Side-chain replacements in a minibinder against a redoxin domain-containing protein

The target is a redoxin domain-containing protein from a Gemmatimonadota bacterium, or possibly one domain of it.

Target sequence: MNPISVGASAPDFQLPRKIGEPPFRLSDQRGKFVVVLFFPLAFSGVCTKELCQVRDEWDLWRELDAVVVAISVDSAFTNHRFAQETKAPFPVLSDFNREACTAYGVRNDDYFGMRGVAQRSAFVVDANGVIRFAWVEEEDGSLPDFQQLRRALAAG

Starting binder, the initial baseline: DPDDEEDIAEFKEIYYDSLKTFVANSEGEYGEMFKALLEELEAGELDLDSEYVKEFLEFIDKI

Predicted starting complex, target first:
């Protein structure tokens, strides 16, 4: 696994969210900072905690005018239900074909025995599409430092 | 038993999707074990007090 580095151009992606709605395209977000959160499995304990924590602090993200998306290889149907269950105010995107997690270098082929899932990770993409922050889970069950992510947004 | 049926429905509400995703993407011992659990759940024959359910719940909580 070779995660994309700070200073690189963020690989573009276009991923489905809710069936019947337009997909989310990263390159459409130019002019805004985008927080990209990869997670391995919808409805699992740590992934639920992660999304709920972002939701609970939503006013802080909104004050920074940040776009937040969460991404896993679960189907769009599963991730829509997960967004409803966690009451996420941000899209939960389906990387069912592993295109985004592969391009960001966070695809893990042996994560708790799963093959082809996204390692838990966080990226901040600036208004010009450049990676300004990158974090990848090294210890199982650890979450990104959301205060540190928000500081990266504010420094831009 | 209505209580058993309600408990199974609650388990499905929370864990059915993650169990399906895990089984679909896993090879090896945990994949085989949780595939059997998934098959019992889909057949309406899952015993929520079984050791396999306990192992699944502890395992999924770590992801």
């Amino acid at each position: 696994m070779n995660p994309i580095s700070v200073g690189a151009s963020a690989p573009d992606f276009q991923l489905p969210r809710k069936i019947g709605e337009p997909p989310f395209r990263l390159s459409d977000q130019r002019g805004k900072f985008v927080v990209v959160l990869f997670f391995p499995l919808a409805f699992s304990g740590v992934c639920t905690k992660e999304l709920c924590q972002v939701r609970d602090e939503w006013d802080l993200w909104r004050e920074l005018d940040a776009v937040v998306v969460a991404i896993s290889v679960d189907s769009a149907f599963t991730n829509h239900r997960f967004a409803q269950e966690t009451k996420a105010p941000f899209p939960v995107l389906s990387d069912f074909n592993r295109e985004a997690c592969t391009a960001y270098g966070v695809r893990n082929d042996d994560y708790f025995g799963m093959r082809g899932v996204a390692q838990r990770s966080a990226f901040v993409v600036d208004a010009n599409g450049v990676i300004r922050f990158a974090w990848v889970e090294e210890e199982d069950g650890s979450l990104p430092d959301f205060q540190q992510l928000r500081r990266a947004l504010a420094a831009g | 038993d209505p209580d058993d049926e309600e408990d199974i429905a609650e388990f499905k509400e929370i864990y059915y999707d993650s169990l399906k995703t895990f089984v679909a993407n896993s090879e090896g011992e945990y994949g085989e074990m949780f595939k059997a659990l998934l098959e019992e759940l889909e057949a309406g024959e899952l015993d929520l007090d079984s050791e396999y359910v306990k192992e699944f719940l502890e395992f999924i909580d770590k992801i």

All structures and outcomes here come from computation, and none reflects a measured affinity.

Trial 1 introduces E13Q, D17W, E27D and D61S into the binder, and together they impair predicted binding. In the baseline, binder D17 forms a salt bridge with target R81, and binder E27 forms one with target R115. Tryptophan cannot pair with arginine in this way, which may contribute. However, the variant has no reliable placement on the target, so its contacts are unknown.

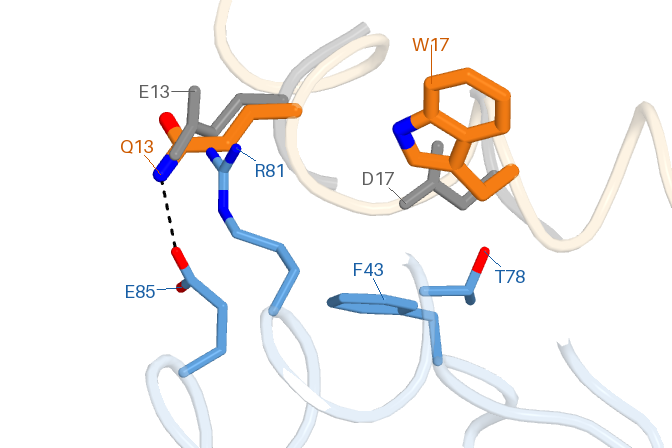
D17W and E13Q near target T78, R81 and E85, with old side chains gray, new ones orange and target residues blue. Dashes in these pictures mark polar contacts in a single prediction; the discussion ignores those that don't recur across predictions.

With I63N in place, the binder of trial 2 is predicted to fall far below the baseline, and its position on the target becomes uncertain. The C-terminal I63 originally rests against target P40, L41, S44, F112 and M114. Asparagine is similar in size but polar, so this single replacement suggests that the largely greasy site needs a nonpolar occupant.

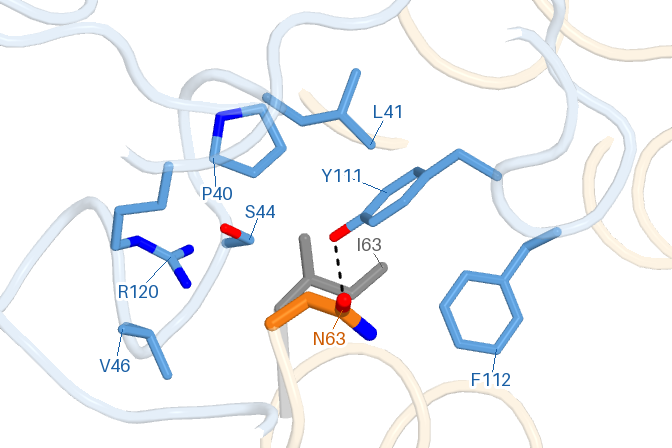
I63N with target P40, L41, S44 and F112.

For S18T, T21M and S26A in trial 3, the computed consequence is little or no difference. Binder M21 gives up threonine's hydrogen bond to target D74 and lies against target L41 and M114, while binder A26 cannot make serine's hydrogen bond to the target G113 backbone. Binder T18 only grazes the target. New nonpolar contact may offset the lost polar bonds.

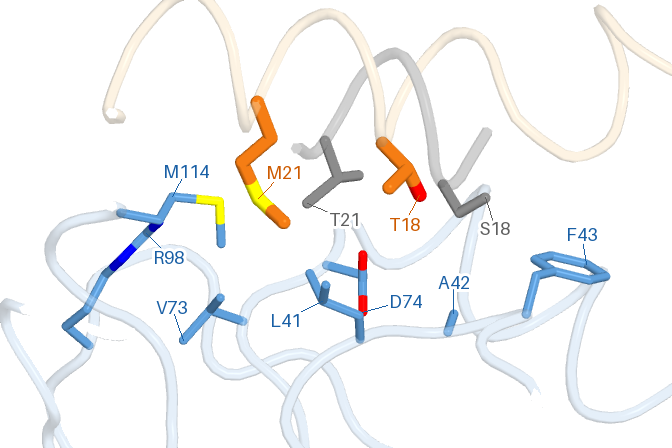
T21M and S18T with target L41, D74 and M114.

Trial 4 introduces T21M, E27D and I60M, which improve predicted binding and become the new baseline. Binder M21 now lies over target V73 and D74. In the following loop, D27 trades the salt bridge to target R115 for a backbone hydrogen bond with target G113. In helix 3, M60 keeps isoleucine's contacts with target S44 and G45 but leaves L41. Binder I14, F22 and Y30 also settle against target F43, L41 and F112, respectively. Broader hydrophobic packing is a plausible cause, although no replacement is isolated.

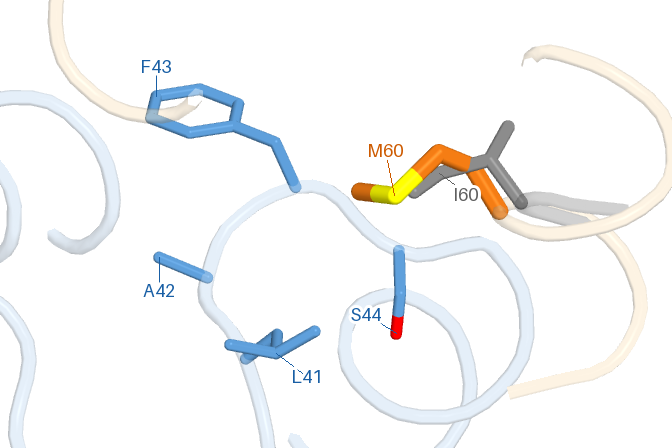
I60M with target L41, F43 and S44.

Carrying I14A, S26V, F34I and I63F, the binder of trial 5 underperforms the baseline in the prediction. Binder F63 still occupies the terminal site, and V26 adds contact with target G113 and M114. However, binder A14 hardly reaches target F43, I34 loses the hold that F34 had on target M114, and the terminal hydrogen bond to target R120 disappears. These losses may outweigh the additions.

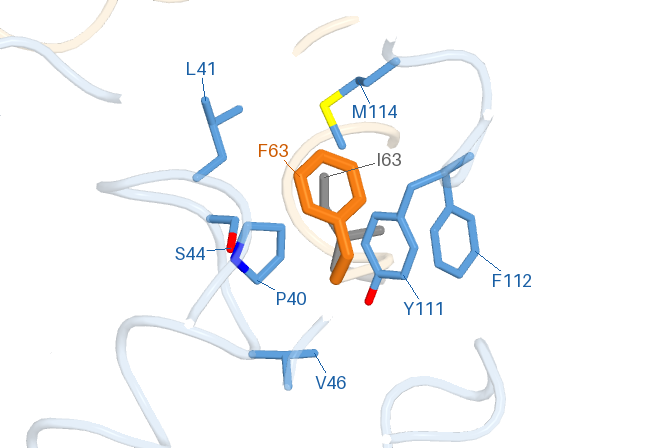
I63F with target L41, S44, Y111, F112 and M114.

In trial 6, D17S, S26N, K62Q and I63R bring a large predicted loss, with no dependable model of the complex. Serine removes the charge that pairs with target R81, and arginine brings a charge to the hydrophobic terminal site. The latter echoes I63N, but the other replacements may share responsibility.

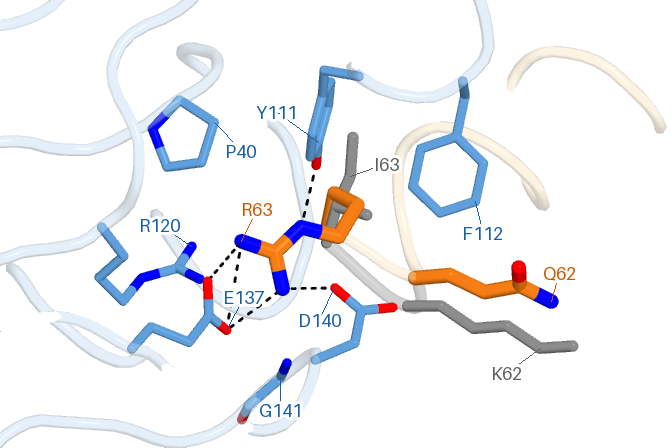
I63R and K62Q with target Y111, F112, R120 and D140.

When introduced in trial 7, M21L, F22S, F34P and I63V severely impair predicted binding and leave the binder's placement unresolved. Binder F22 and F34 both contact target M114 in the baseline. Serine removes one ring, and proline removes the other while probably disturbing helix 2, so the result says little about the milder M21L and I63V.

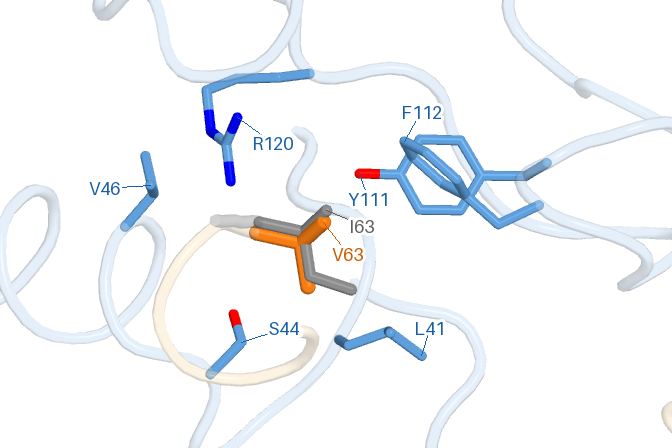
I63V with target L41, S44, Y111 and F112.

With M21E, F22W, A36E and M60L, the binder of trial 8 is expected to roughly match the baseline. Binder W22 retains the packing on target L41 and M114, and L60 reproduces methionine's contacts with target S44 and G45. Binder E21 shifts from target V73 and D74 to F96, while E36 stays off the interface. Positions 22 and 60 appear to accept other large hydrophobic residues.

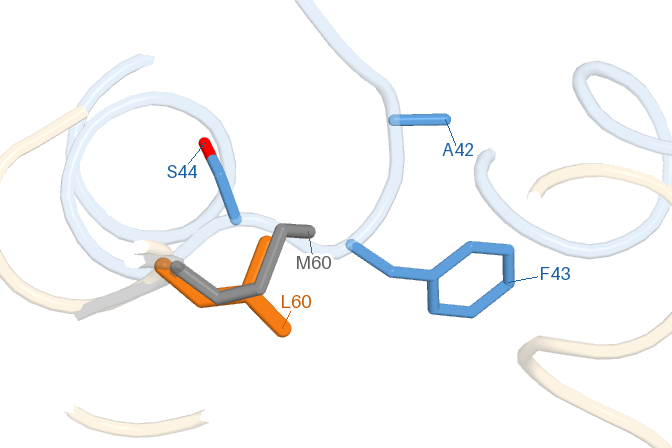
M60L with target A42, F43 and S44.

Trial 9 combines A9E, D27N and M60I, and the modelled consequence is a loss. Binder E9 makes no lasting target contact, N27 keeps the backbone bond to target G113, and I60 keeps the contacts with target S44 and G45. The contacts therefore do not explain the decline.

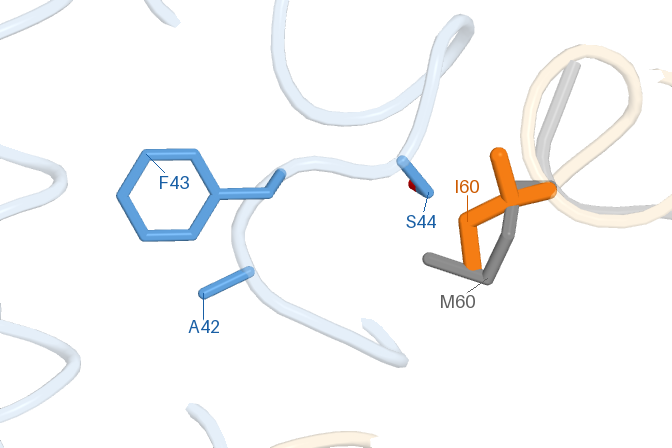
M60I with target A42, F43 and S44.

Introduced together in trial 10, A9E, I14K, S18T and E40Q strengthen predicted binding, and this design becomes the baseline. In helix 1, K14 keeps isoleucine's packing on target F43 and adds a salt bridge to target E85, despite the like charge of nearby R81. Lysine suits such a border because a hydrocarbon stem carries its charged tip. Binder T18 gains contact with target L41, and binder Y15 with target F43. Binder E9 and Q40 lie off the interface, making positions 14 and 18 the likelier, though unproven, contributors.

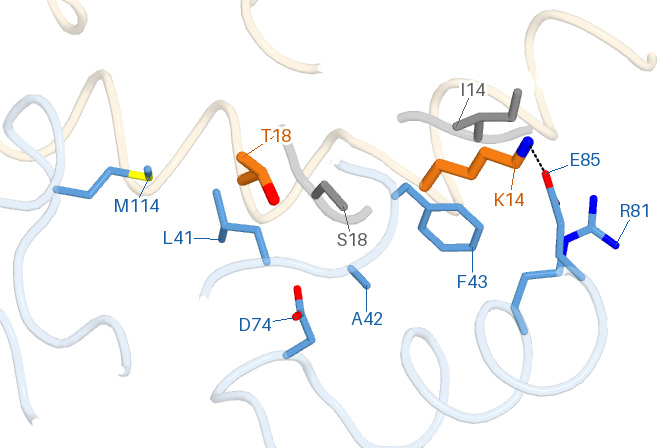
I14K and S18T with target L41, F43, R81 and E85.

With K20A alone, the binder of trial 11 is predicted to outperform the baseline, which it replaces. Neither residue contacts the target steadily, but neighbors in helix 1 change. Binder D17 gains a hydrogen bond to target T78 and takes over the salt bridge to target R81 from binder E10. Binder T18 hydrogen-bonds to the target A42 backbone. The effect is presumably indirect: alanine favors helices, and removing lysine may free D17 from a competing positive charge.

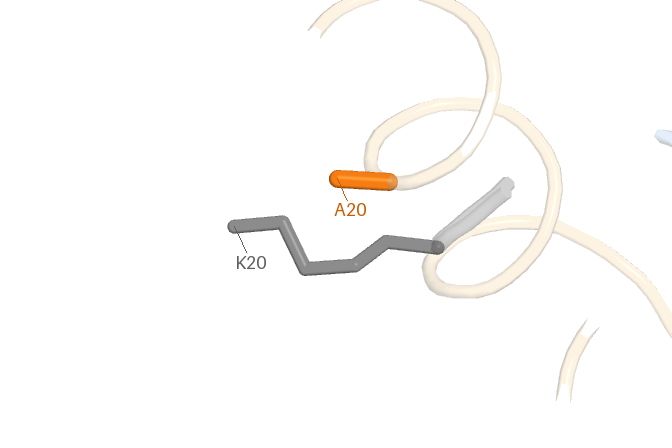
K20A, with no target residue close enough to be drawn.

For E10D in trial 12, the predicted result is a loss. Binder E10 has no steady contact in the baseline, whereas D10 forms a salt bridge with target R81, as does binder E13. Meanwhile, binder D17 loses that partner, and T18 loses its contacts with target L41 and A42. The new charge pairs seem to come at the expense of a better fit along helix 1.

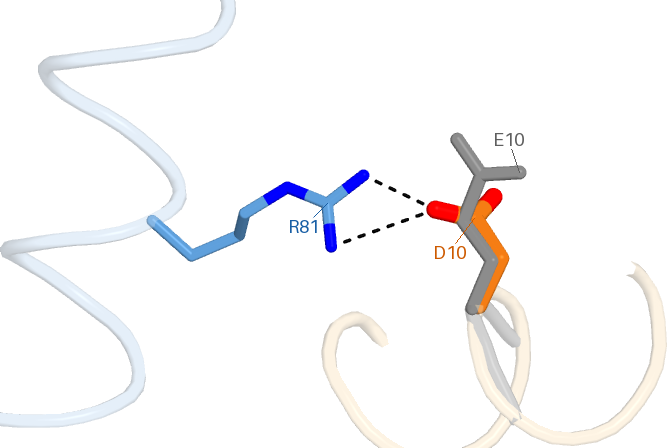
E10D near target R81, with the old binder laid onto the new pose.

In trial 13, K35R has essentially no effect on predicted binding and is not kept. Neither side chain at this helix 2 position engages the target, and the positive charge is conserved.

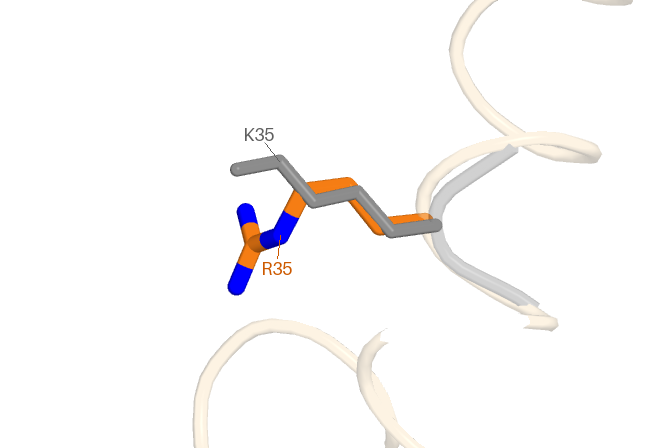
K35R, with no target residue near enough to be shown.

With Y15H, D17E, F22L and D61E in place, the binder of trial 14 is computed to underperform the baseline. Binder H15 loses tyrosine's packing on target F43, and E17 keeps the hydrogen bond to target T78 but not the salt bridge to R81. Binder L22 still touches target L41 and M114 but no longer F112. Each is a conservative change that sheds a contact, and their effects cannot be separated.

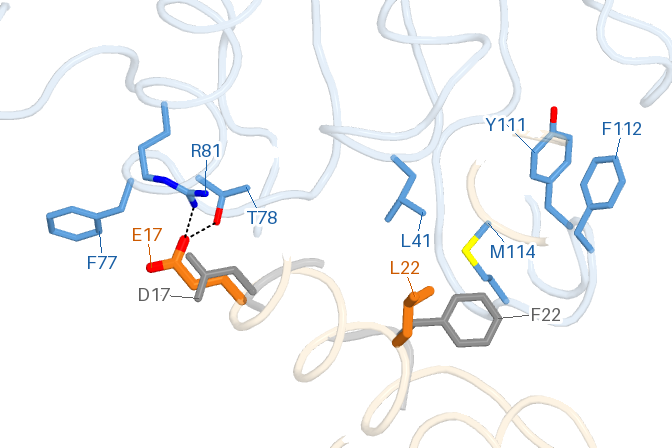
F22L and D17E with target L41, T78, R81, F112 and M114.

Trial 15 tests Y15H, S26A and D49E, with a large predicted loss as the consequence. Binder H15 only brushes target F43, while A26 packs against target G113 and M114 and E49 stays clear. The bonds from binder D17 to target R81 and from binder T18 to target A42 also vanish. Y15H again accompanies a decline, suggesting that tyrosine helps seat helix 1, although the contacts do not account for the severity.

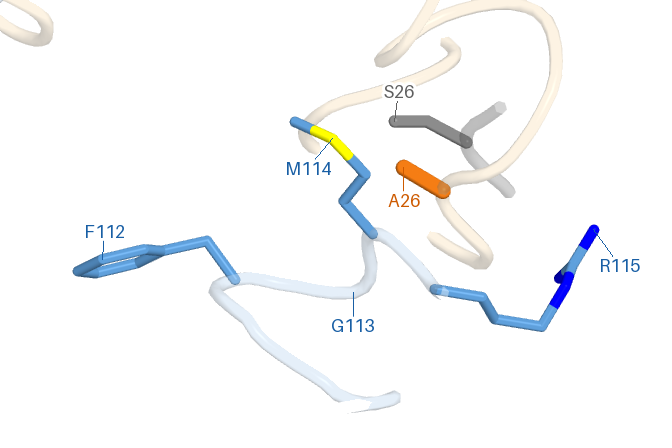
S26A with target G113, M114 and R115.

When introduced in trial 16, K14I, S26P and D27N weaken predicted binding. Binder I14 still packs on target F43 but cannot pair with target E85. Binder P26 and N27 make no stable contact, forfeiting the backbone bond to target G113 and the salt bridge to target R115 that D27 makes in this baseline. Lost charge pairs and a loop constrained by proline are both plausible causes.

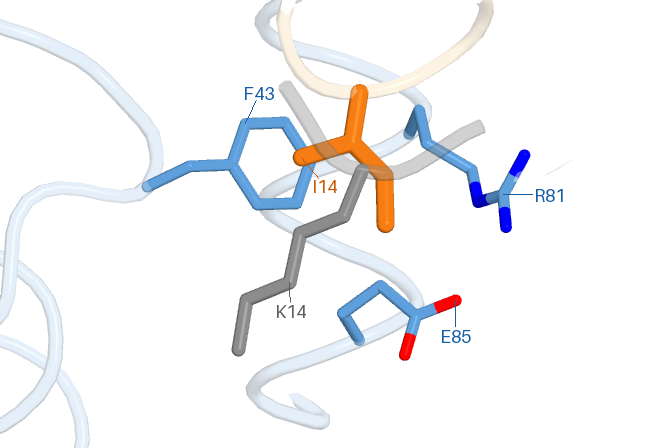
K14I with target F43, R81 and E85.

Bearing F22L, S26A and L57F, the binder of trial 17 falls below the baseline in the prediction. Binder L22 again misses target F112, A26 remains marginal, and F57 stays off the interface. Binder M21 leaves target V73 and D74, and new packing by binder F59 and M60 apparently fails to compensate. The repeated loss of the F112 contact suggests that leucine is too small at position 22.

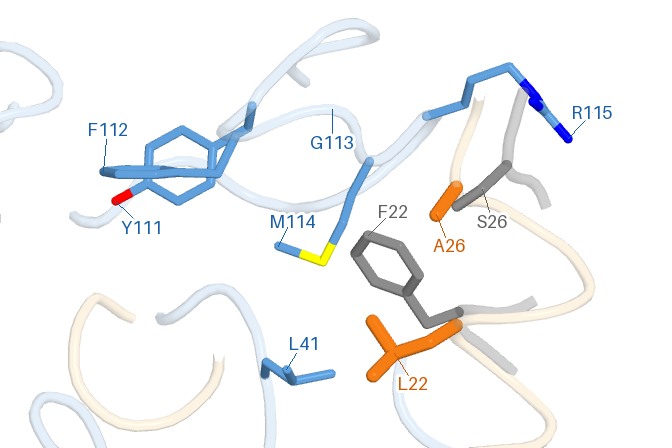
F22L and S26A with target L41, F112, G113 and M114.

For D61L in trial 18, the predicted consequence is no appreciable difference, and the baseline stands. Aspartate and leucine both just skim target G45 and V46, so side-chain chemistry probably matters little here.

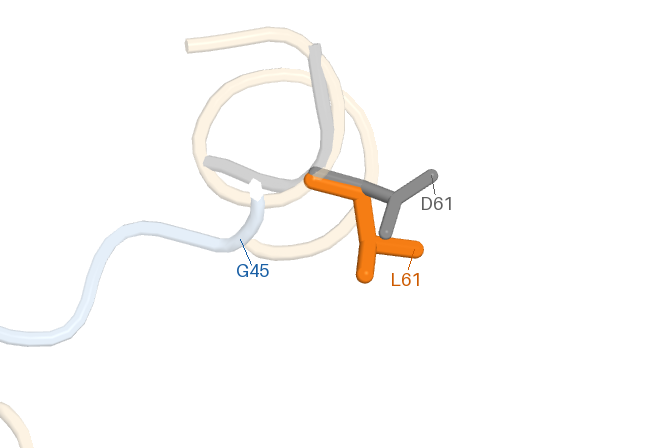
D61L beside target G45.

The best design is that of trial 11, carrying A9E, I14K, S18T, K20A, T21M, E27D, E40Q and I60M. It has a confidently modelled interface and is predicted to bind far better than the starting binder.

Final sequence: DPDDEEDIEEFKEKYYDTLAMFVANSDGEYGEMFKALLEQLEAGELDLDSEYVKEFLEFMDKI

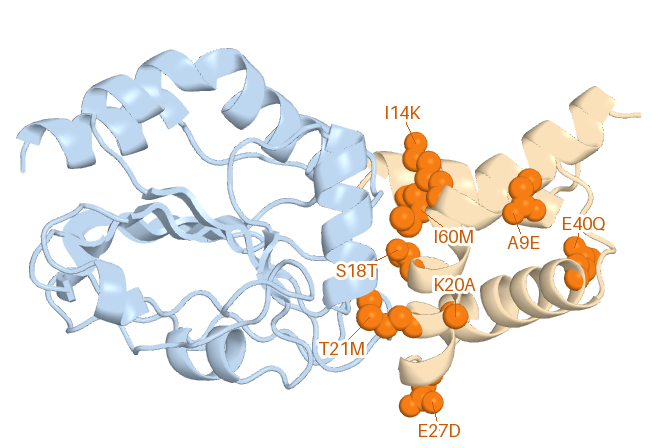
The final complex, with the target pale blue, the binder pale orange and side chains that differ from the start as orange spheres.

The predictions favor broad nonpolar coverage of target L41, F43, Y111, F112 and M114. On the binder, this means isoleucine at 63, a large aromatic residue at 22, and rings at 15, 30 and 59. Methionine serves at 21 and 60, though glutamate at 21 and leucine at 60 appear tolerated. Around this core, the favored binder residues are K14 for target F43 and E85, D17 for target T78 and R81, T18 for target L41 and A42, and N25 and D27 for the target loop from G113 to R115. Alanine is preferred over lysine at binder position 20, despite making no steady contact.

The predictions argue against a polar residue at binder position 63 and against aspartate at 10, whose added salt bridge accompanies losses elsewhere. Histidine at 15, leucine or serine at 22, asparagine at 27 and replacements of D17 or F34 are also best avoided, although that evidence comes only from combined changes.